The target is a phage protein, or possibly one domain of it, with this sequence: MSRYRRVNLDGLSVSETRSAAAALLPGTFATISAADKFAQAATASGRLYVVNPAYHQGLSIRDAVPVDDSAVGEYVEEGRELAVLCPAGTYAKDTPIKLGTNGQGAIASDDTDGVLGYSQDAATLTAPDFIRVRFRVGTVAAPAP

Its site combines exposed strands with neighboring loops. The starting design, a 77-residue minibinder, reads: QSHHNTFYTLFVERRDEQGRIRRYEIYIGQKDGEHVVHVDSFEDDDDELRAAMTEEELADFLNSGPFRLIELREHRN

Predicted complex (target, then binder):
């Protein structure tokens, strides 16, 4: 079960289609590789996308887009709201989100973290699940002395 | 260009019986050389149209109400 069934929540995001370089989970971040394919993001530099479900195959938001099939990526742009796969944890509204491992989002808690956006949900996740993230680059405030 | 390719995505909308705007994505592509259509609703409370359709079923769906085409996207694979 998942909190959301769609990545493209408002229908307004810019999308691109490329073959998947590997199996890609919806809601994870991807970049366009030198071979012109979507690949799981290791860094947040350059063109950044969130992987859409392979609805054209009848697959759900929990099903990976198979390698070499069409993957639709929703472009990460300032102000856009997308559903991002995030690990278990406690999220509050405006919790800052960074690029985490395996292309997932992650809570940005270190003042050296690069913030990609902010949670629009208040939720406690007991397993990996989707969080609405509104994208806006930022930083984490340094801890009080 | 493996087993499944998407060629077009159509974004359409209509008003429901309560006057609310309902939006849909319609994916047109191929599976193993055969044309396939999938429809998905943007709305969390609209479970009716998350399924594969034949072209005839798509035509029936589009004729079932006053749909407005918002956008057609042509995809590169």
């Amino acid at each position: 079960m998942s909190r959301y069934r769609r990545v493209n929540l408002d229908g307004l995001s810019v999308s691109e289609t490329r073959s998947a370089a590997a199996a890609l989970l919806p809601g994870t971040f991807a970049t366009i590789s030198a071979a012109d394919k979507f690949a799981q993001a290791a860094t947040a530099s350059g063109r950044l996308y969130v992987v859409n479900p392979a609805y054209h195959q009848g697959l759900s938001i929990r099903d990976a887009v198979p390698v070499d099939d069409s993957a639709v990526g929703e472009y990460v742009e300032e102000g856009r709201e997308l559903a991002v796969l995030c690990p278990a944890g406690t999220y509050a509204k405006d919790t800052p989100i960074k690029l985490g491992t395996n292309g997932q989002g992650a809570i940005a808690s270190d003042d050296t973290d690069g913030v990609l956006g902010y949670s629009q949900d208040a939720a406690t996740l007991t397993a990996p699940d989707f969080i609405r993230v509104r994208f806006r680059v930022g930083t984490v405030a340094a801890p009080a002395p | 260009q493996s087993h499944h390719n998407t060629f077009y995505t159509l974004f359409v909308e209509r008003r429901d019986e309560q006057g609310r705007i309902r939006r849909y994505e319609i994916y047109i592509g191929q599976k193993d050389g055969e044309h396939v259509v999938h429809v998905d609703s943007f709305e969390d409370d609209d479970d009716e149209l998350r399924a594969a359709m034949t072209e005839e079923e798509l035509a029936d769906f589009l004729n079932s109400g006053p749909f407005r085409l918002i956008e057609l996207r042509e995809h590169r694979n």

The target offers a loop carrying the positively charged Arg5 and Arg6, another carrying the rings of Tyr55 and His56, and a strand surface around Thr17, Ser70 and Val72. Below, residues belong to the binder unless marked as the target's. Every structure and binding outcome here comes from computation, not experiment.

Problem 1. Arg76 lies near target Arg18, and Asn77 hydrogen-bonds to target Ser70. What happens with phenylalanine in place of Arg76 and tyrosine in place of Asn77?

Solution. Computed binding goes down. The variant cannot be placed reliably, so contacts offer no explanation.

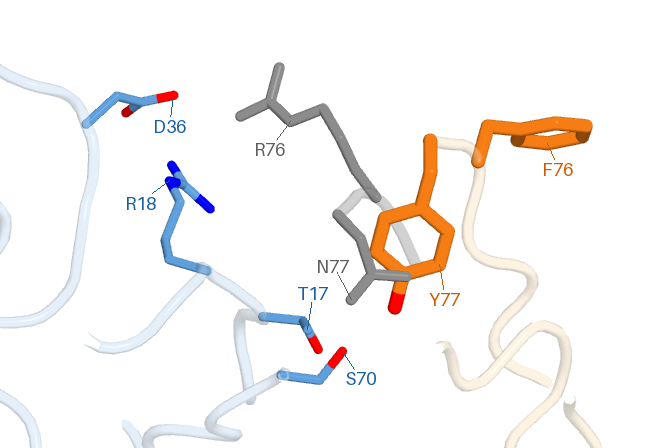
Phe76 and Tyr77 overlaid on the earlier pose near target Arg18 and Ser70, with old side chains gray, new ones orange and target residues blue. Only one of the repeated predictions is pictured each time, with dashes for its possible hydrogen bonds; the text goes by what most predictions agree on, which may be fewer bonds.

Problem 2. His4 touches target His56, Gln57 and Ser70; His38, target Tyr55 and His56; and His75, target Thr17. What about arginine in place of His4, tryptophan in place of His38 and tyrosine in place of His75?

Solution. Predicted binding is about the same, and the starting design stays. An uncertain pose hides whether the effects are small or cancel.

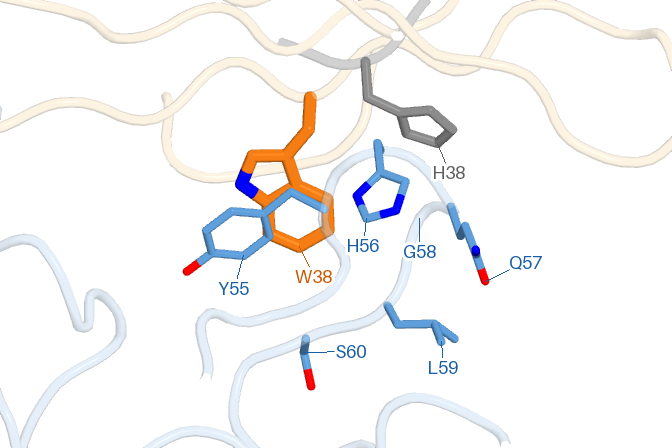
Tryptophan in place of His38, near target Tyr55 and His56.

Problem 3. Glu13, on the first strand, has no lasting target contact; Tyr27, on the second, rests against target Tyr55 and His56. What comes of valine in place of Glu13 and asparagine in place of Tyr27?

Solution. Computed binding goes up sharply, and both substitutions carry forward. Asn27 touches only target Tyr55, and His4 and His38 lose contacts, but Phe7 now settles against target Thr17, His56 and Ser70. A smaller residue at 27 may let the sheet seat differently, though Val13 could also contribute.

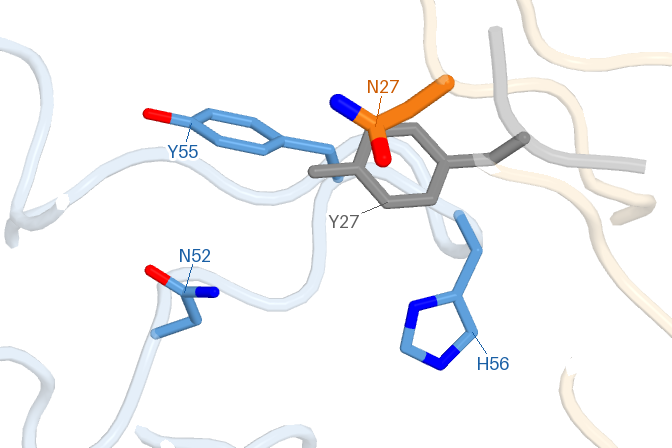
Asparagine in place of Tyr27, near target Tyr55 and His56.

Problem 4. Phe7 nestles among target Thr17, His56, Ser70 and Val72; Phe11 meets target Gly11 and Leu12; His75 meets target Thr17 and Val72. How do threonine in place of Phe7, methionine in place of Phe11 and arginine in place of His75 fare?

Solution. This is a far poorer predicted binder, with no dependable pose. Lost ring packing is a plausible cause.

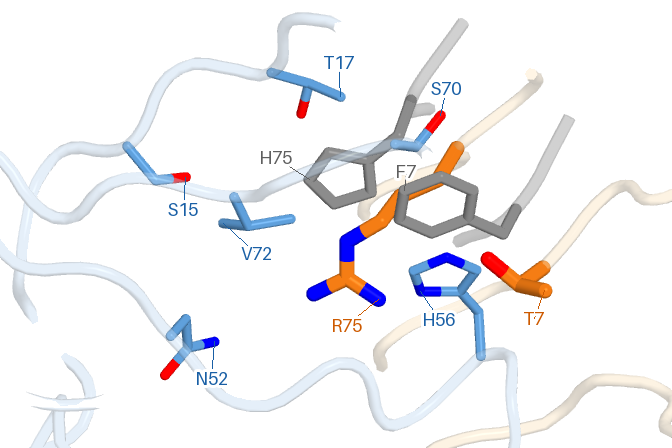
Substitutions Thr7 and Arg75, near target Thr17, His56 and Val72.

Problem 5. Neither Asp47, in a loop, nor Arg50, on the fourth strand, now holds a steady target contact. What follows from tyrosine in place of Asp47 and histidine in place of Arg50?

Solution. The pair is expected to enhance affinity and is kept. The Tyr47 backbone hydrogen-bonds to target Arg5, while His50 grazes target Gly58 and Leu59. Removing a positive charge near the target's arginines may help, but neither substitution is tested alone.

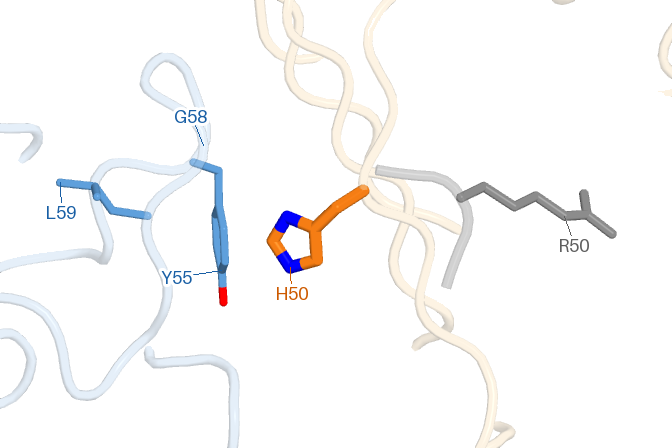
Histidine in place of Arg50 near target Gly58 and Leu59, with the earlier binder overlaid on the variant's pose.

Problem 6. Val36 touches target His56 and Gln57, His38 touches target Tyr55, and Arg73 hydrogen-bonds to target Ser13 and Ser15. What about tyrosine in place of both Val36 and His38, with histidine in place of Arg73?

Solution. Computed binding drops steeply. No trustworthy pose emerges; the tyrosines may crowd the interface, and histidine may lack arginine's reach.

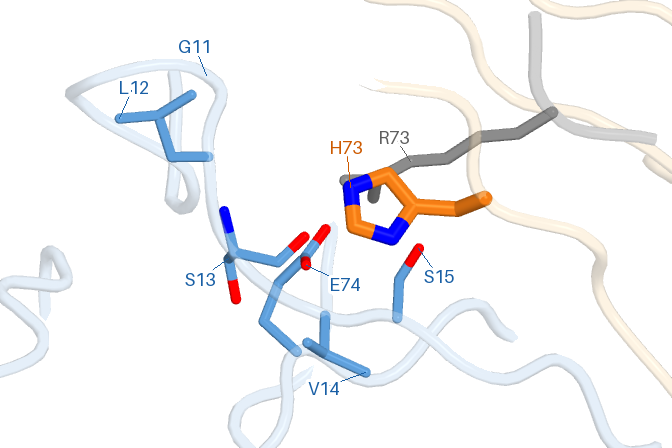
Histidine in place of Arg73, near target Ser13 and Ser15.

Problem 7. Phe11 lies against target Gly11, and Arg23 hydrogen-bonds to the backbone of target Asp10. What results from aspartate in place of Phe11 and glutamate in place of Arg23?

Solution. The pair is expected to reduce affinity greatly. Neither new residue holds a contact, and Arg73 loses its hydrogen bonds. Negative charges probably suit the neighborhood of target Asp10 poorly.

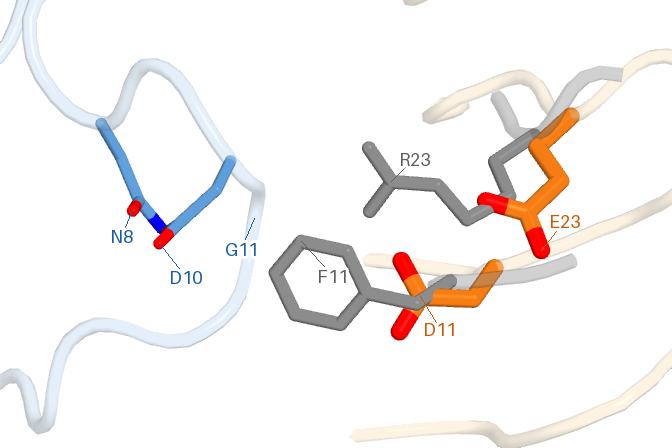
Substitutions Asp11 and Glu23, near target Asp10 and Gly11.

Problem 8. Phe7 still sits among target Thr17, His56, Ser70 and Val72, and Arg23 bonds to target Asp10. How do tyrosine in place of Phe7 and phenylalanine in place of Arg23 compare?

Solution. They make a much poorer predicted binder. Tyr7 retains only target His56 and Val72, and Phe23 finds no steady partner. The added hydroxyl may fit badly, or the lost arginine bond may matter.

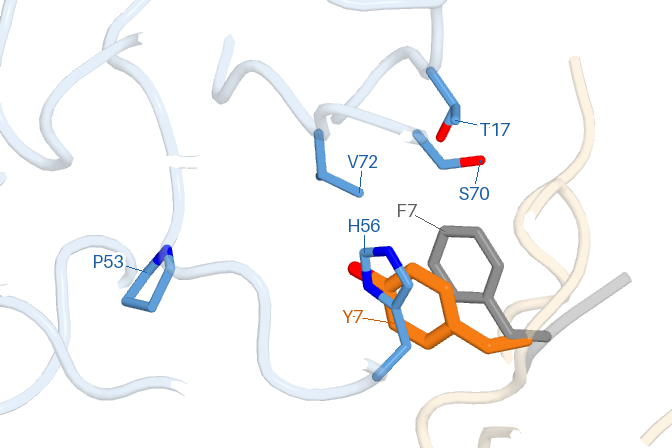
Tyrosine in place of Phe7, near target Thr17, His56 and Val72.

Problem 9. The Asp45 backbone hydrogen-bonds to target Arg5, and Arg73 to target Ser13 and Ser15. What happens with asparagine in place of Asp45 and methionine in place of Arg73?

Solution. Computed binding falls. Asn45 adds a hydrogen bond to target Arg5, but Met73 merely leans on target Ser13. Losing arginine's hydrogen bonds probably outweighs the gain.

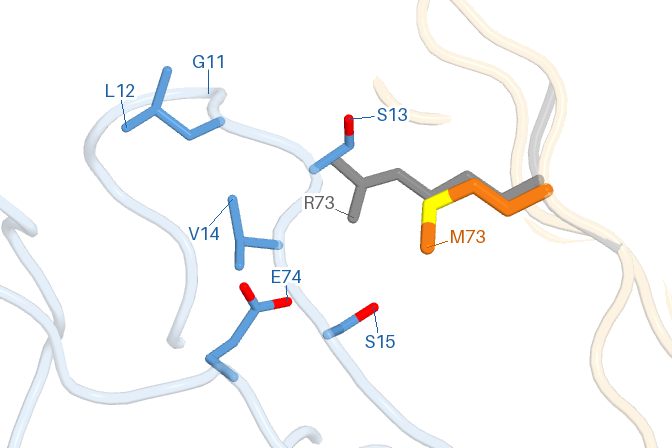
Methionine in place of Arg73, near target Ser13 and Ser15.

Problem 10. Asp40 forms salt bridges with target Arg5 and Arg6, the Tyr47 backbone bonds to target Arg5, and Asn77 bonds to target Ser19 and Ser70. What about serine in place of Asp40, aspartate in place of Tyr47 and glutamine in place of Asn77?

Solution. This better predicted binder becomes the best design so far. Ser40 hydrogen-bonds to target Arg6, and although Asp47 has no steady contact, Asp46 now pairs with target Arg5. The longer Gln77 keeps the serine bonds and reaches the backbone of target Asp68. Either region could account for the gain.

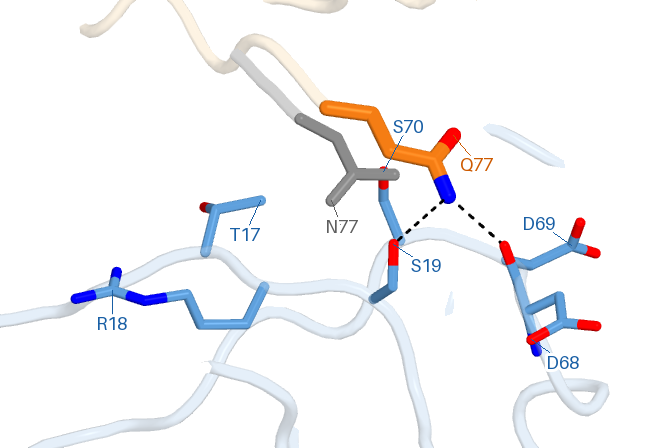
Glutamine in place of Asn77, near target Ser19, Asp68 and Ser70.

Problem 11. His38 rests on target Tyr55, and Gln77 bonds to target Ser19, Asp68 and Ser70. What follows from tryptophan in place of His38 and arginine in place of Gln77?

Solution. Together they are expected to reduce affinity. Trp38 extends to target Gly58, Leu59 and Ser60, and Arg77 pairs with target Asp36 but approaches target Arg18. Asp45, Asp46 and Glu48 all release target Arg5, which may cost more than the new contacts supply.

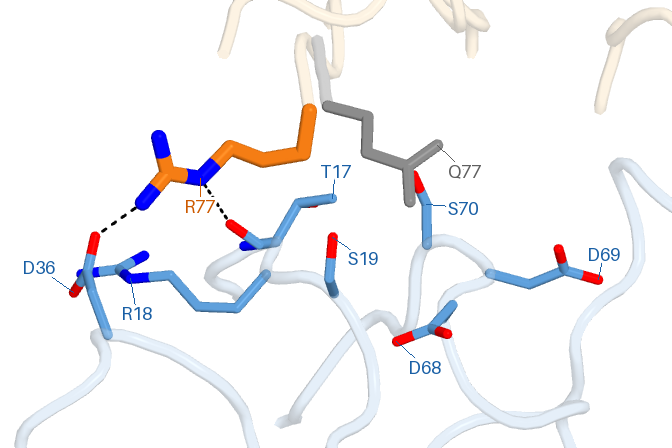
Arginine in place of Gln77, near target Arg18 and Asp36.

Problem 12. Phe7 covers the patch around target His56 and Val72, Phe42 lies along the target loop from Arg6 to Gly11, and Glu71 touches target Leu12. How do leucine in place of Phe7, tyrosine in place of Phe42 and aspartate in place of Glu71 fare?

Solution. Computed binding goes far down. Tyr42 hydrogen-bonds to target Arg6, but Leu7 and Asp71 lose contact, as do the acidic residues around target Arg5. The shorter side chains probably cannot span the gap.

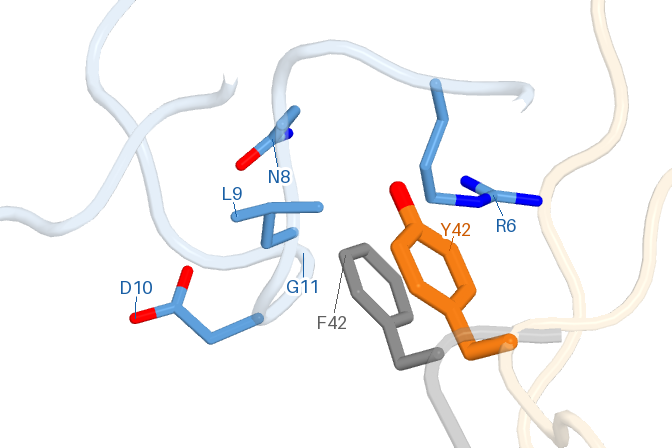
Tyrosine in place of Phe42, near target Arg6 and Asp10.

Problem 13. Gly29 brushes target His56, and Glu71 touches target Leu12. What comes of isoleucine in place of Gly29 and phenylalanine in place of Glu71?

Solution. A far poorer predicted binder results. Ile29 presses on target His56, Phe71 has no steady partner, and the binder shifts, separating Asp45 and Asp46 from target Arg5. Added bulk may push the sheet out of position.

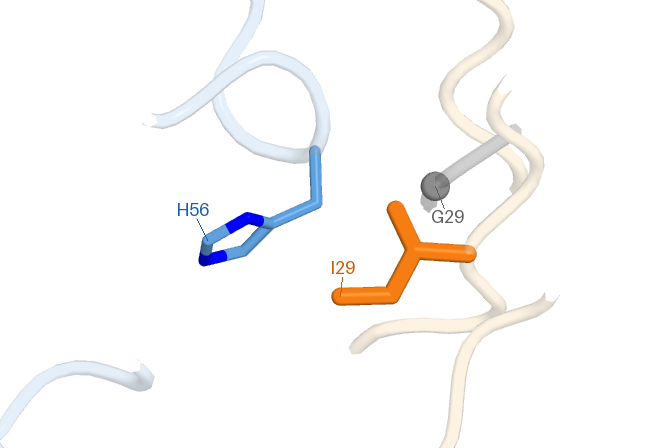
Isoleucine in place of Gly29, beside target His56.

Problem 14. Phe11 now touches target Leu12, and Asn27 touches target Tyr55. What about tyrosine in place of Phe11 and phenylalanine in place of Asn27?

Solution. Computed binding declines. Phe27 still meets target Tyr55, while Tyr11 trades target Leu12 for target Gly11 and a hydrogen bond to target Asn8. Asp47 replaces Asp46 and Glu48 in pairing with target Arg5, perhaps an unfavorable exchange.

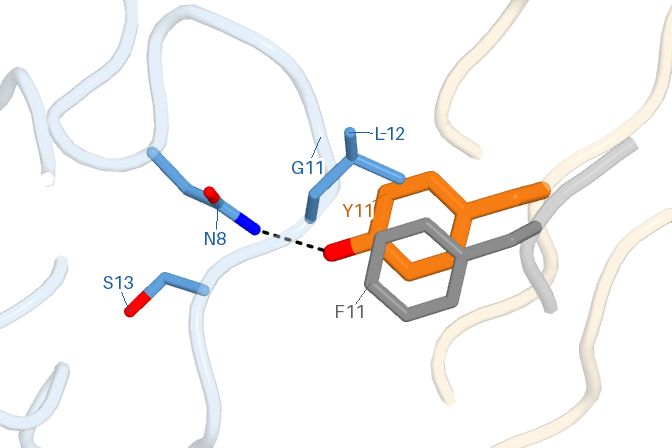
Tyrosine in place of Phe11, near target Asn8 and Leu12.

Problem 15. The Asp45 backbone bonds to target Arg5, and Gln77 to target Ser19, Asp68 and Ser70. What happens with proline in place of Asp45 and phenylalanine in place of Gln77?

Solution. Predicted affinity holds roughly level, and neither substitution is kept. Pro45 preserves the backbone bond, while Phe77 only skims target Thr17, Arg18 and Ser70, suggesting that the terminal hydrogen bonds are dispensable.

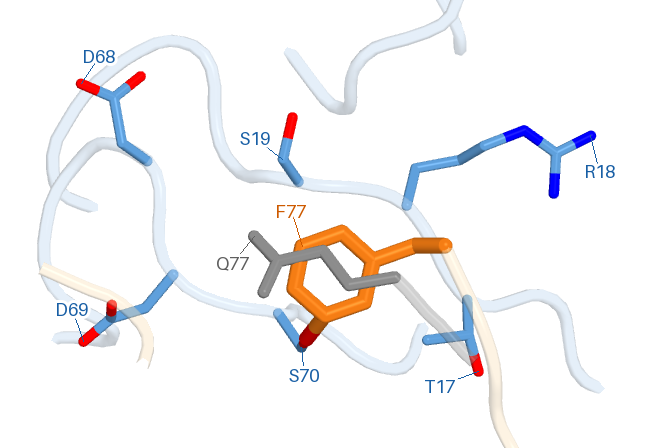
Phenylalanine in place of Gln77, near target Thr17, Arg18 and Ser70.

Problem 16. Phe42 lines the loop bearing target Arg6, and Gln77 bonds to target Ser19, Asp68 and Ser70. How do tyrosine in place of Phe42 and asparagine in place of Gln77 compare?

Solution. Computed binding hardly moves, so the best design so far stands. Tyr42 keeps most of the packing and bonds to target Arg6; Asn77 retains the serine bonds. This points toward Leu7 or Asp71 as the trouble in trial 12.

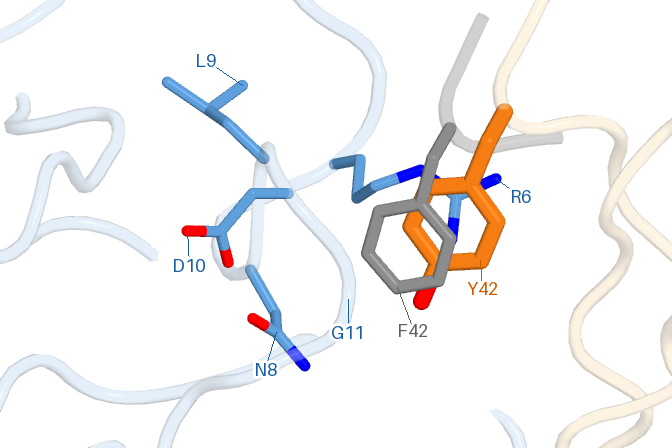
Tyrosine in place of Phe42, near target Arg6 and Leu9.

Problem 17. Phe11 touches target Leu12, and the Asp45 backbone bonds to target Arg5. What results from tyrosine in place of Phe11 and glutamate in place of Asp45?

Solution. The pair is expected to reduce affinity sharply. Glu45 keeps the backbone bond, but Tyr11 again bonds to target Asn8 while Asp46 and Glu48 release target Arg5. The echo of trial 14 implicates the hydroxyl without isolating it.

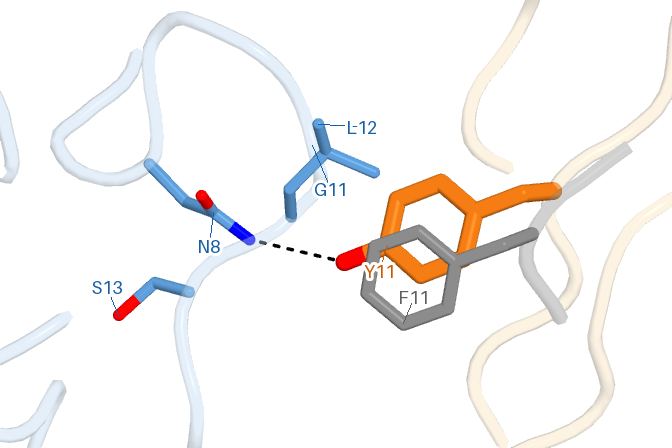
Tyrosine in place of Phe11, near target Asn8 and Gly11.

The best design overall comes from trial 10. It carries Val13, Asn27, Ser40, His50 and Gln77, and is a far better predicted binder than the start: QSHHNTFYTLFVVRRDEQGRIRRYEINIGQKDGEHVVHVSSFEDDDDELHAAMTEEELADFLNSGPFRLIELREHRQ

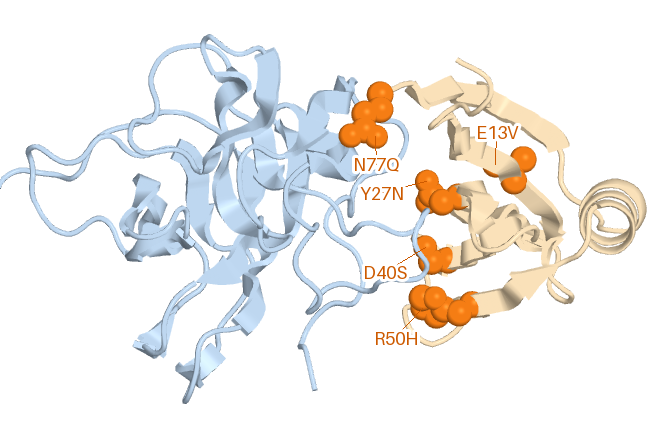
The final complex, target pale blue and binder pale orange, with side chains that differ from the start as orange spheres.

For this target, the predictions favor phenylalanine at 7, against target His56 and Val72, and at 11, against target Leu12, with either phenylalanine or tyrosine at 42. They favor compact residues at 27, 29 and 36, facing target Tyr55 and His56, and a long hydrogen-bond donor, Arg73, for target Ser13 and Ser15. Acidic partners suit the target's arginines: Asp46 and Glu48 for target Arg5, and Glu25, alongside Ser40, for target Arg6. Position 77 appears more tolerant.

Because the substitutions come in groups, these preferences remain inferences. The predictions argue against shrinking Phe7, adding hydroxyls at 7 or 11, placing acids beside target Asp10, and adding bulk that may pull the acidic loop away from target Arg5.